Researcher: The target is the Co-chaperone DjlA N-terminal domain-containing protein from Myxococcota.

Target sequence: MSETSQSILVITDLLLGAVHADGSKSGEEIHVVRDLLKELLDQRDLPESIEKRIELFEPGDFSLAECAATFASAEPERKRRLLELVAAVRDADEEVDVAEDEYLVSLAKALGMKEAEYSDLTLDYEIEDLREHLSTLRSVKPPPLKA

Starting binder sequence: SYAEAYAEMKLREVREAGTAIDAQFAILDLMELAQDLVEEGGSEEDIKLAKEIAEKAKSNMESERFLSLVDTPELKKFYNKLMAAVLKFLRKLN

Predicted complex (target, then binder):
Amino acid sequence: MSETSQSILVITDLLLGAVHADGSKSGEEIHVVRDLLKELLDQRDLPESIEKRIELFEPGDFSLAECAATFASAEPERKRRLLELVAAVRDADEEVDVAEDEYLVSLAKALGMKEAEYSDLTLDYEIEDLREHLSTLRSVKPPPLKA
Amino acid sequence: SYAEAYAEMKLREVREAGTAIDAQFAILDLMELAQDLVEEGGSEEDIKLAKEIAEKAKSNMESERFLSLVDTPELKKFYNKLMAAVLKFLRKLN
């Protein structure tokens, strides 16, 4: 599904804000950002204007609140889609990044979302729930035998 | 104290565990103790001990030995969820 020229620039900034949430820039996360934008535009290659925006992004000039305001009257499903894109950027590498998770929560709040609408996308895991999950994993895998 | 002795026992269980599952159950036991110290105790001493327990849990999870036990995608997914819980606990206390 294609995005409009105007909304794609705002989404680009939102995703780059996520990449820079901890004050650094990850090559793996940037590749995910590019792939997500190509999919949103339904294009094989990104327009030069988008590539330039990725290269020239300055975290100090970025405003989450201003970007979120563009989508303030959007349907809940569209707002959730934005969070899913940010979650995909967060999950791009194998390391846990709490700053990017906090960024996702900040975006959800800036969009006016209720906790129930986004909590399943966060890294907020209850110890009790994790114990239950691990118990199910124990029952699935017998240990390998050794000589 | 009782809490310190329990934490030392569970840290030994983490170091001696032969599987990621057993090691991660011991980490969960440590984190439940840390949560209880904050929620039920709440003194400066209890919070300090809770931070120490969570820091040691984190350190053990980051060790080469522990990581070598986490050898399937399913175990890695769980490991990441548990690490997220540990890291967020520490952030709330700092």

Modeller: Every structure here, and every gain, loss or lack of change in binding, is computed rather than measured.

Researcher: Does glutamine in place of Glu32, in the binder's helix 2, give better predicted affinity than the starting design has?

Modeller: No, predicted affinity is about equal. Glutamine still rests against the target's Ile127 but, being uncharged, gives up the salt bridge to target Arg131. That bridge appears dispensable. The starting design remains the parent, the design on which the next edit is made.

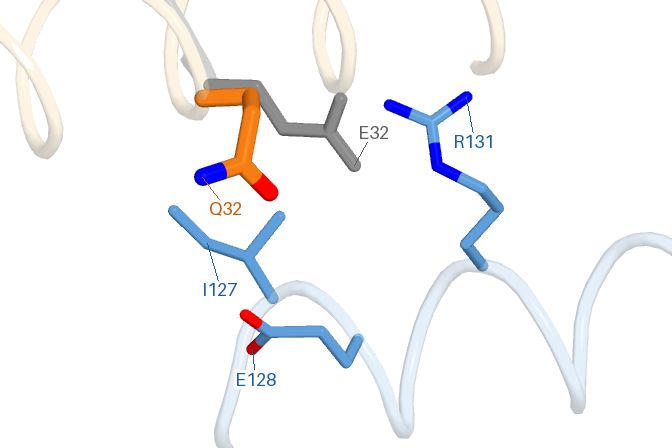
Glutamine in place of binder Glu32, with the old side chain gray, the new one orange, and target Ile127, Glu128 and Arg131 blue. In every panel, a dashed line is a polar contact in that particular model; the discussion ignores those that don't recur across predictions.

Researcher: Should I expect phenylalanine in place of Lys81, in the binder's helix 5, to boost binding?

Modeller: No, expect a steep decline. The lysine lies against target Tyr125 and Leu130, whereas this variant has no reliable bound pose. A rigid ring may fit poorly where a slim, flexible chain sat, though there are no new contacts to confirm that.

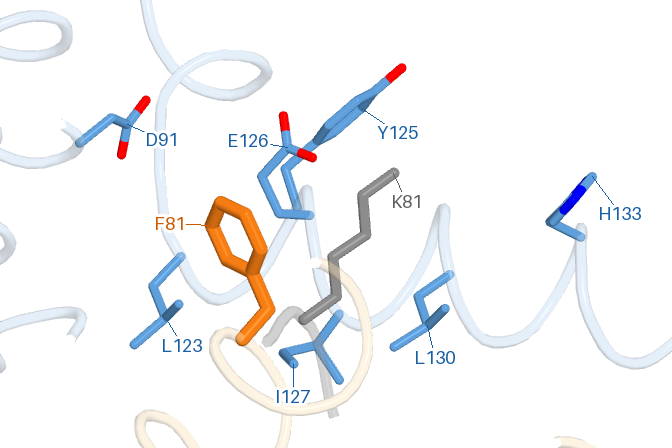
Phenylalanine in place of binder Lys81, with target Tyr125, Ile127, Leu130 and His133.

Researcher: Is the variant with histidine in place of Leu28, methionine in place of Glu32 and tyrosine in place of Arg91 a predicted improvement in binding?

Modeller: No, a predicted regression. The binder shifts, and its His28, in helix 2, hydrogen-bonds to target Arg131 but loses the leucine's contacts with target Leu130 and Leu134. The other edits remove salt bridges to target Arg131 and Glu102. Lost packing and charge pairing could both contribute, so no single edit takes the blame.

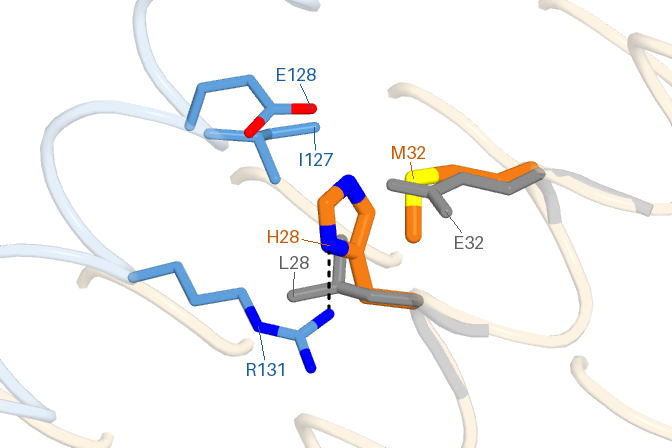
Histidine and methionine in place of binder Leu28 and Glu32, with target Ile127 and Arg131 and the parent overlaid on the new pose.

Researcher: Rate serine in place of Asp22, glutamate in place of Leu28 and threonine in place of Ala85 as a modification to the binder.

Modeller: Most likely very harmful, with no dependable pose predicted. In the parent, Asp22 pairs with target Arg138, Ala85 only grazes the target, and Leu28 nestles among target Ile127, Leu130, Arg131 and Leu134. A charge in that largely nonpolar patch could be costly, but this variant does not isolate it.

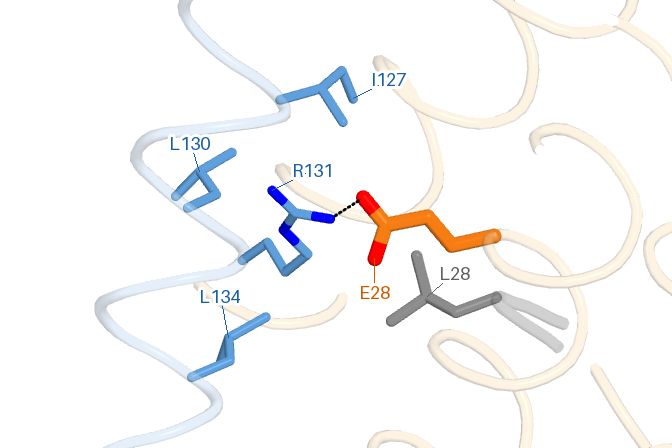
Glutamate in place of binder Leu28, with target Ile127, Leu130, Arg131 and Leu134.

Researcher: Does glycine in place of Leu87, in helix 5, give the binder better predicted affinity than the parent has?

Modeller: Yes, predicted affinity is better, and this becomes the parent. The leucine's contacts with target Val96 and Val98 vanish, but binder Lys77 now meets that Val96, while binder Asn80 hydrogen-bonds to its backbone and touches target Val98. Removing bulk may let the helix settle differently against this target loop.

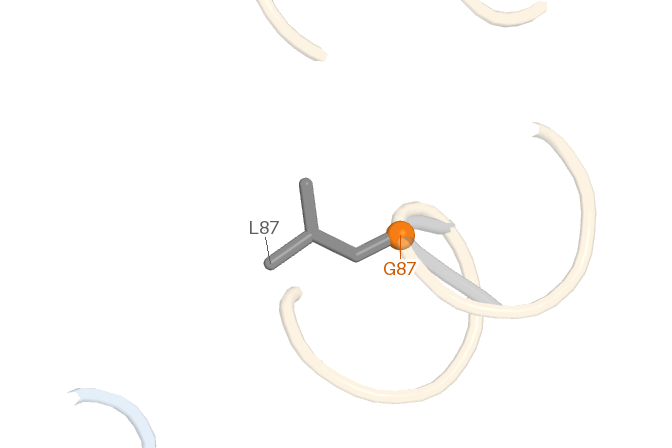
Glycine in place of binder Leu87, with the earlier binder overlaid on the new pose.

Researcher: Should I expect glutamine in place of Lys77, in the same binder helix, to boost binding?

Modeller: Yes, a boost is predicted, and the edit is carried forward. Lysine simply leans on target Val96. Glutamine keeps that contact, reaches target Glu95 and hydrogen-bonds to the valine's backbone. An amide is a good partner for a loop's exposed backbone, which plausibly explains the gain. Binder Met83 also picks up target Val98.

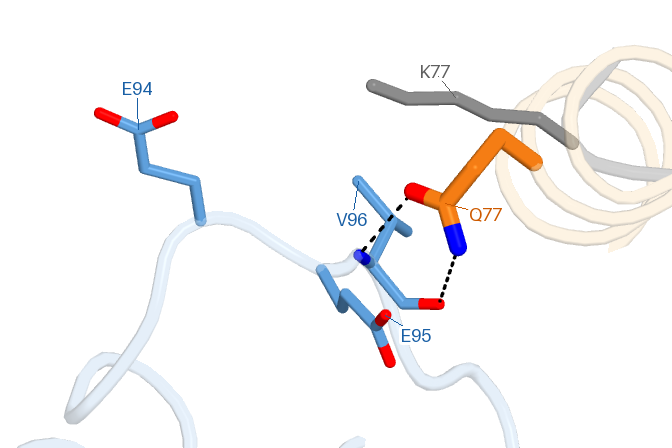
Glutamine in place of binder Lys77, with target Glu94, Glu95 and Val96.

Researcher: Does the variant with isoleucine in place of Ala84, also in helix 5, represent a predicted improvement?

Modeller: No, modelled binding is neither better nor worse. The larger side chain keeps target Leu123 and Tyr125 and extends to target Val98 and Asp101. There seems to be room for it, but the added contact brings no clear benefit, and the parent keeps alanine.

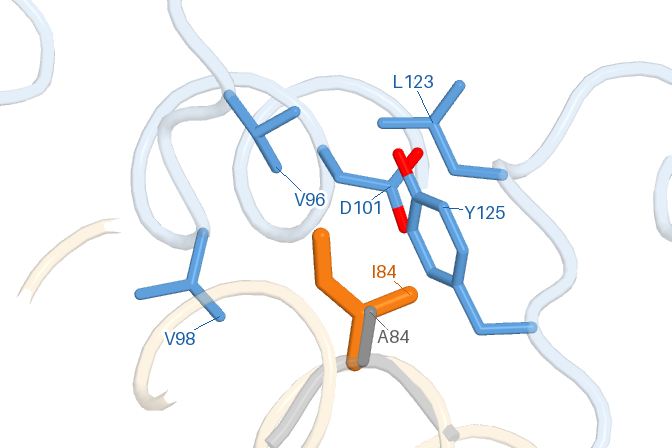
Isoleucine in place of binder Ala84, with target Val98, Asp101, Leu123 and Tyr125.

Researcher: How would you rate serine in place of Lys81, glutamate in place of Lys88 and glycine in place of Arg91, all on the binder's helix 5?

Modeller: Very harmful to predicted binding, and the variant cannot be placed with confidence. The parent's Lys81 lies against target Val96, Tyr125 and Leu130, its Lys88 pairs with target Asp124, and its Arg91 touches target Val105. Shorter side chains would sacrifice packing, and glutamate could repel the aspartate, but these effects cannot be separated here.

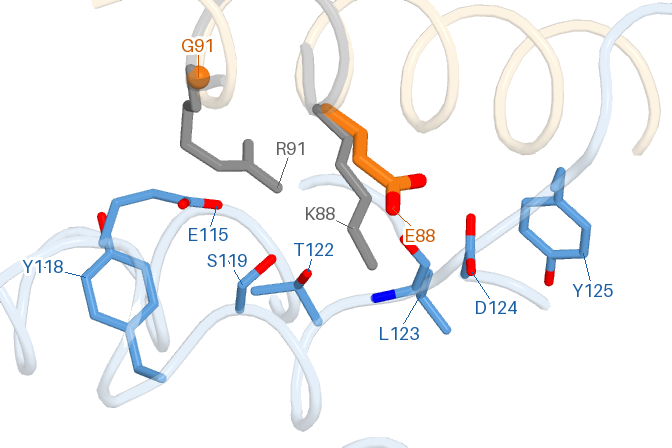
Glutamate and glycine in place of binder Lys88 and Arg91, overlaid on the parent's pose, with target Glu115, Ser119, Thr122 and Asp124.

Researcher: Do glutamate in place of Phe25, valine in place of Leu28 and arginine in place of Glu32 give the binder better predicted affinity?

Modeller: No, predicted affinity about equals the parent's. Helix 2 loses packing, with Val28 touching only target Arg131, and binder Arg32 brings a like charge near that arginine. However, binder Glu25 forms a salt bridge with target Arg138, and binder Arg32 with target Glu128. These pairs may offset the losses. None of the edits is kept.

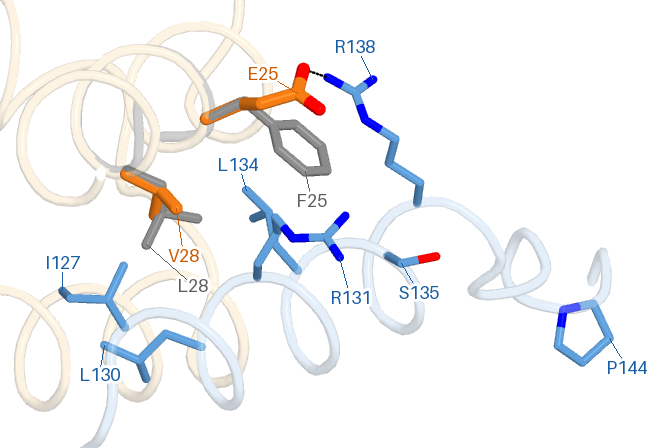
Glutamate and valine in place of binder Phe25 and Leu28, with target Arg131, Leu134 and Arg138.

Researcher: Should I expect a boost from valine in place of Phe78, in the binder's helix 5?

Modeller: No, expect a large decline. The ring spans target Leu130, His133 and Leu134, while valine reaches only the histidine. Binder Leu28 also loses target Leu134, and binder Gln77 loses its backbone hydrogen bond. Valine is probably too small to fill this hydrophobic site, with effects that spread along the interface.

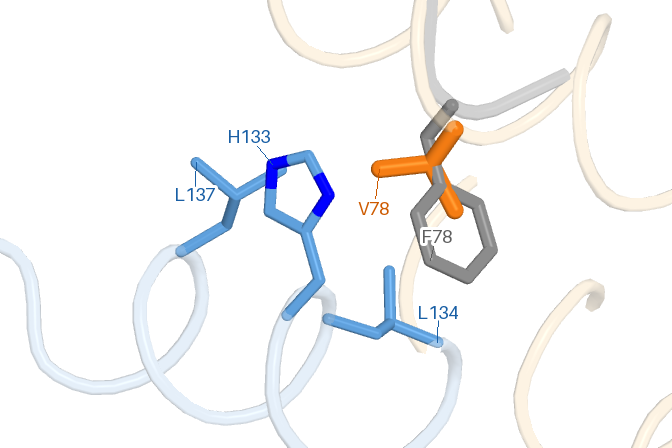
Valine in place of binder Phe78, with target His133, Leu134 and Leu137 and the parent overlaid on the new pose.

Researcher: Is the variant with glycine in place of Asp29, in helix 2, a predicted improvement?

Modeller: No, computed binding is about unchanged, and the parent stays. The salt bridge to target Arg131 disappears, and glycine hardly reaches that residue. Binder Glu32 pairs with the same arginine in the parent, which may make the aspartate redundant.

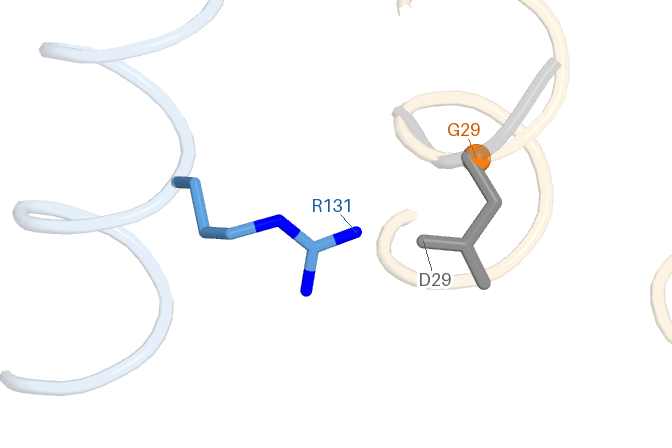
Glycine in place of binder Asp29, with target Arg131.

Researcher: Rate glutamate in place of Asp22, tryptophan in place of Phe25 and leucine in place of Arg91 as a change to the binder.

Modeller: Strongly harmful, by the predictions. Tryptophan touches the same target residues as phenylalanine, but Glu22 loses the salt bridge to target Arg138 and Leu91 loses target Val105. Binder Gln77, though unedited, also comes away from target Glu95 and Val96. That may matter, but the contacts do not show which edit causes it.

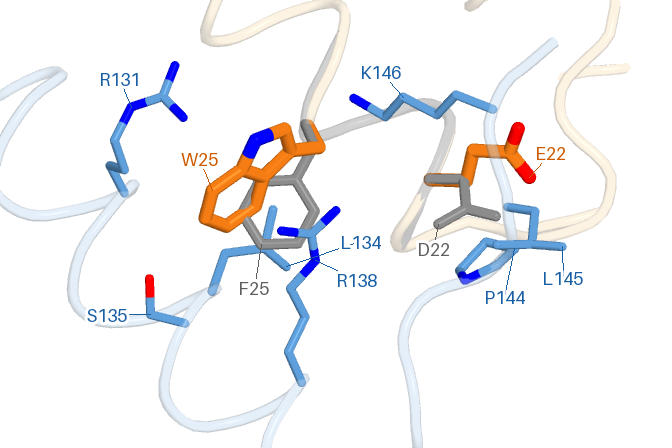
Tryptophan and glutamate in place of binder Phe25 and Asp22, with target Arg131, Leu134, Ser135 and Arg138 and the parent overlaid on the new pose.

Researcher: Do lysine in place of Asp22, methionine in place of Glu32 and threonine in place of Lys81 give the binder better predicted affinity than the parent has?

Modeller: No, predicted affinity is far poorer, and no trustworthy pose emerges. The edits remove acidic partners of target Arg138 and Arg131, along with the long side chain lying against target Tyr125 and Leu130. This fits the earlier sensitivity at binder position 81, although a lysine near target Arg138 could also hurt.

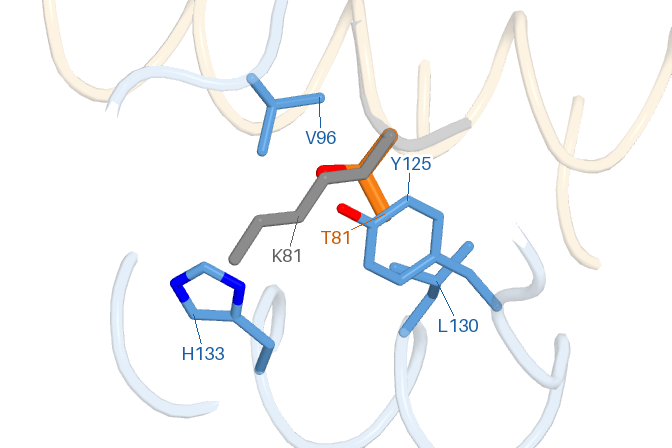
Threonine in place of binder Lys81, overlaid on the parent's pose, with target Val96, Tyr125 and Leu130.

Researcher: Should I expect tryptophan in place of Gln24, in the binder's helix 2, to boost binding?

Modeller: No, expect no real change. Glutamine only brushes target Leu134, and tryptophan makes fuller contact. Binder Phe25, Leu28 and Phe78 already surround that leucine, so further cover may add little. The edit is not kept.

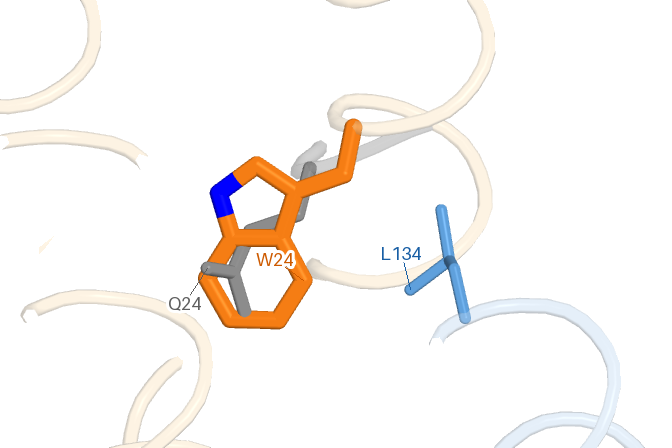
Tryptophan in place of binder Gln24, with target Leu134.

Researcher: Does the variant with leucine in place of Phe25, phenylalanine in place of Leu28 and lysine in place of Glu32 represent a predicted improvement?

Modeller: No, a large predicted regression, with the binder's placement left uncertain. In the parent these residues line the target helix from Ile127 to Arg138. A ring at binder position 28 might crowd that surface. Charge reversal at position 32 seems an incomplete explanation, since arginine there is tolerated in another combination.

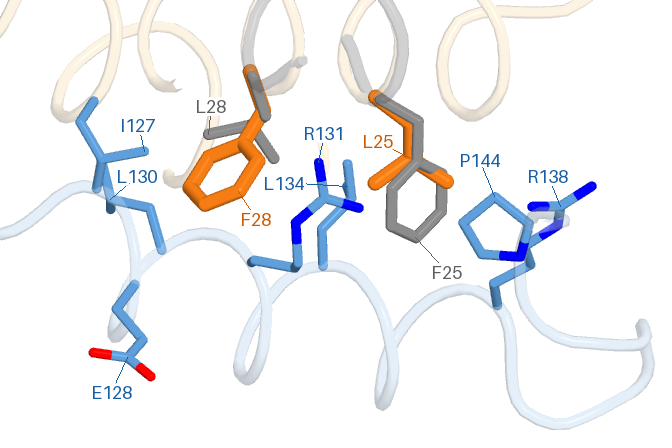
Phenylalanine and leucine in place of binder Leu28 and Phe25, overlaid on the parent's pose, with target Ile127, Leu130, Arg131 and Leu134.

Researcher: How would you rate lysine in place of Tyr6, in the binder's helix 1?

Modeller: Most likely neutral for predicted binding. Neither side chain makes lasting contact with the target, which presumably explains it. The parent is unchanged.

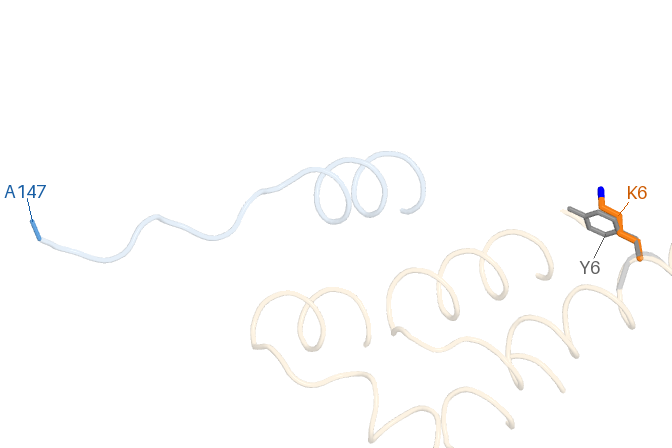
Lysine in place of binder Tyr6, with target Ala147.

Researcher: Does asparagine in place of Lys88 give the binder better predicted affinity than the parent has?

Modeller: No, much poorer predicted affinity. The lysine forms a salt bridge with target Asp124 and hydrogen-bonds to target Thr122 and the backbone of target Ser119. Asparagine manages only a hydrogen bond to the aspartate, and binder Asn80 and Met83 lose target Val98. Binder Lys92 takes up the salt bridge without rescuing the result, suggesting that this loop needs reach and positive charge from position 88 itself.

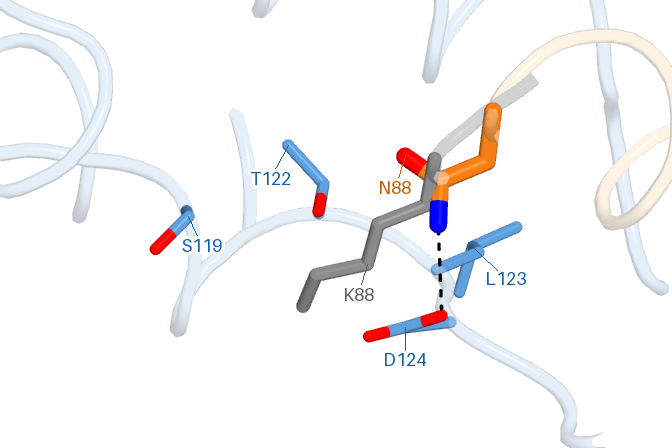
Asparagine in place of binder Lys88, with target Ser119, Thr122 and Asp124.

Researcher: Should I expect a boost from giving the binder asparagine in place of Gln24, isoleucine in place of Ala84 and leucine in place of Gly87?

Modeller: Yes, a boost is predicted, and all three edits are kept. Asn24 settles against target Leu134, and Ile84 again adds target Val98 and Asp101. The restored Leu87 now meets target Glu102 instead of the valines it first touched, and binder Arg91 regains its salt bridge to that glutamate. Isoleucine alone is neutral and removing the leucine helps in the starting design, so the edits may depend on their surroundings. None can be credited separately.

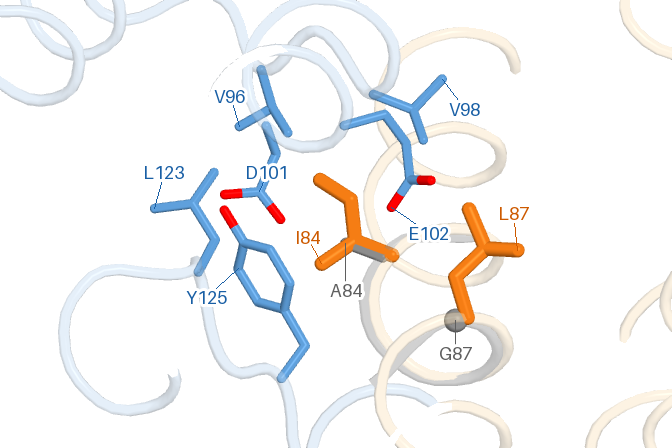
Isoleucine and leucine in place of binder Ala84 and Gly87, with target Val98, Asp101, Glu102 and Tyr125.

Researcher: Which design is best overall?

Modeller: That last variant, which has a confidently modelled interface and far better predicted binding than the start. It carries asparagine in place of Gln24, glutamine in place of Lys77 and isoleucine in place of Ala84, with position 87 back to leucine.

Its sequence: SYAEAYAEMKLREVREAGTAIDANFAILDLMELAQDLVEEGGSEEDIKLAKEIAEKAKSNMESERFLSLVDTPELKQFYNKLMIAVLKFLRKLN

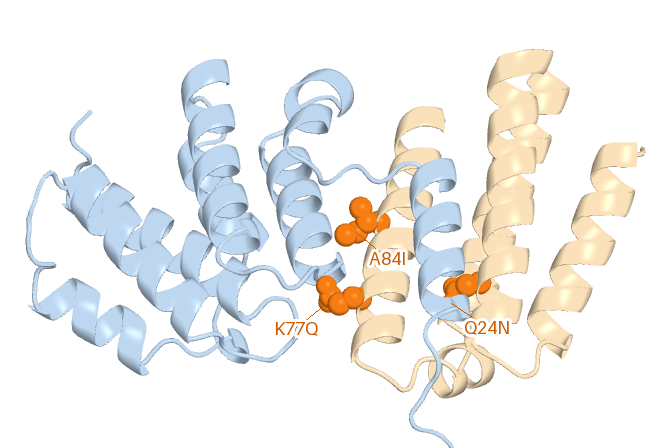
The whole final complex, with the target pale blue, the binder pale orange and side chains that differ from the start as orange spheres.

Researcher: What does this target want from a binder?

Modeller: The predictions favor two binder helices that cover the target's nonpolar Ile127, Leu130 and Leu134 while making polar contacts with the neighbouring loops. The clearest evidence is on binder helix 5: a large aromatic side chain at 78, a long flexible lysine at 81, a lysine at 88 to reach target Asp124, and glutamine at 77 to bond with the backbone of target Val96. Position 84 accepts alanine or isoleucine, while the preference at 87 appears to depend on context.

On binder helix 2, they favor keeping leucine at 28, although that evidence comes from combined edits, and one combination tolerates valine. The salt bridges from 29 and 32 can each be spared, and extra bulk at 24 brings no predicted gain. Above all, the predictions argue against shrinking the binder's Phe78, replacing its Lys81 or giving up the length and charge of its Lys88.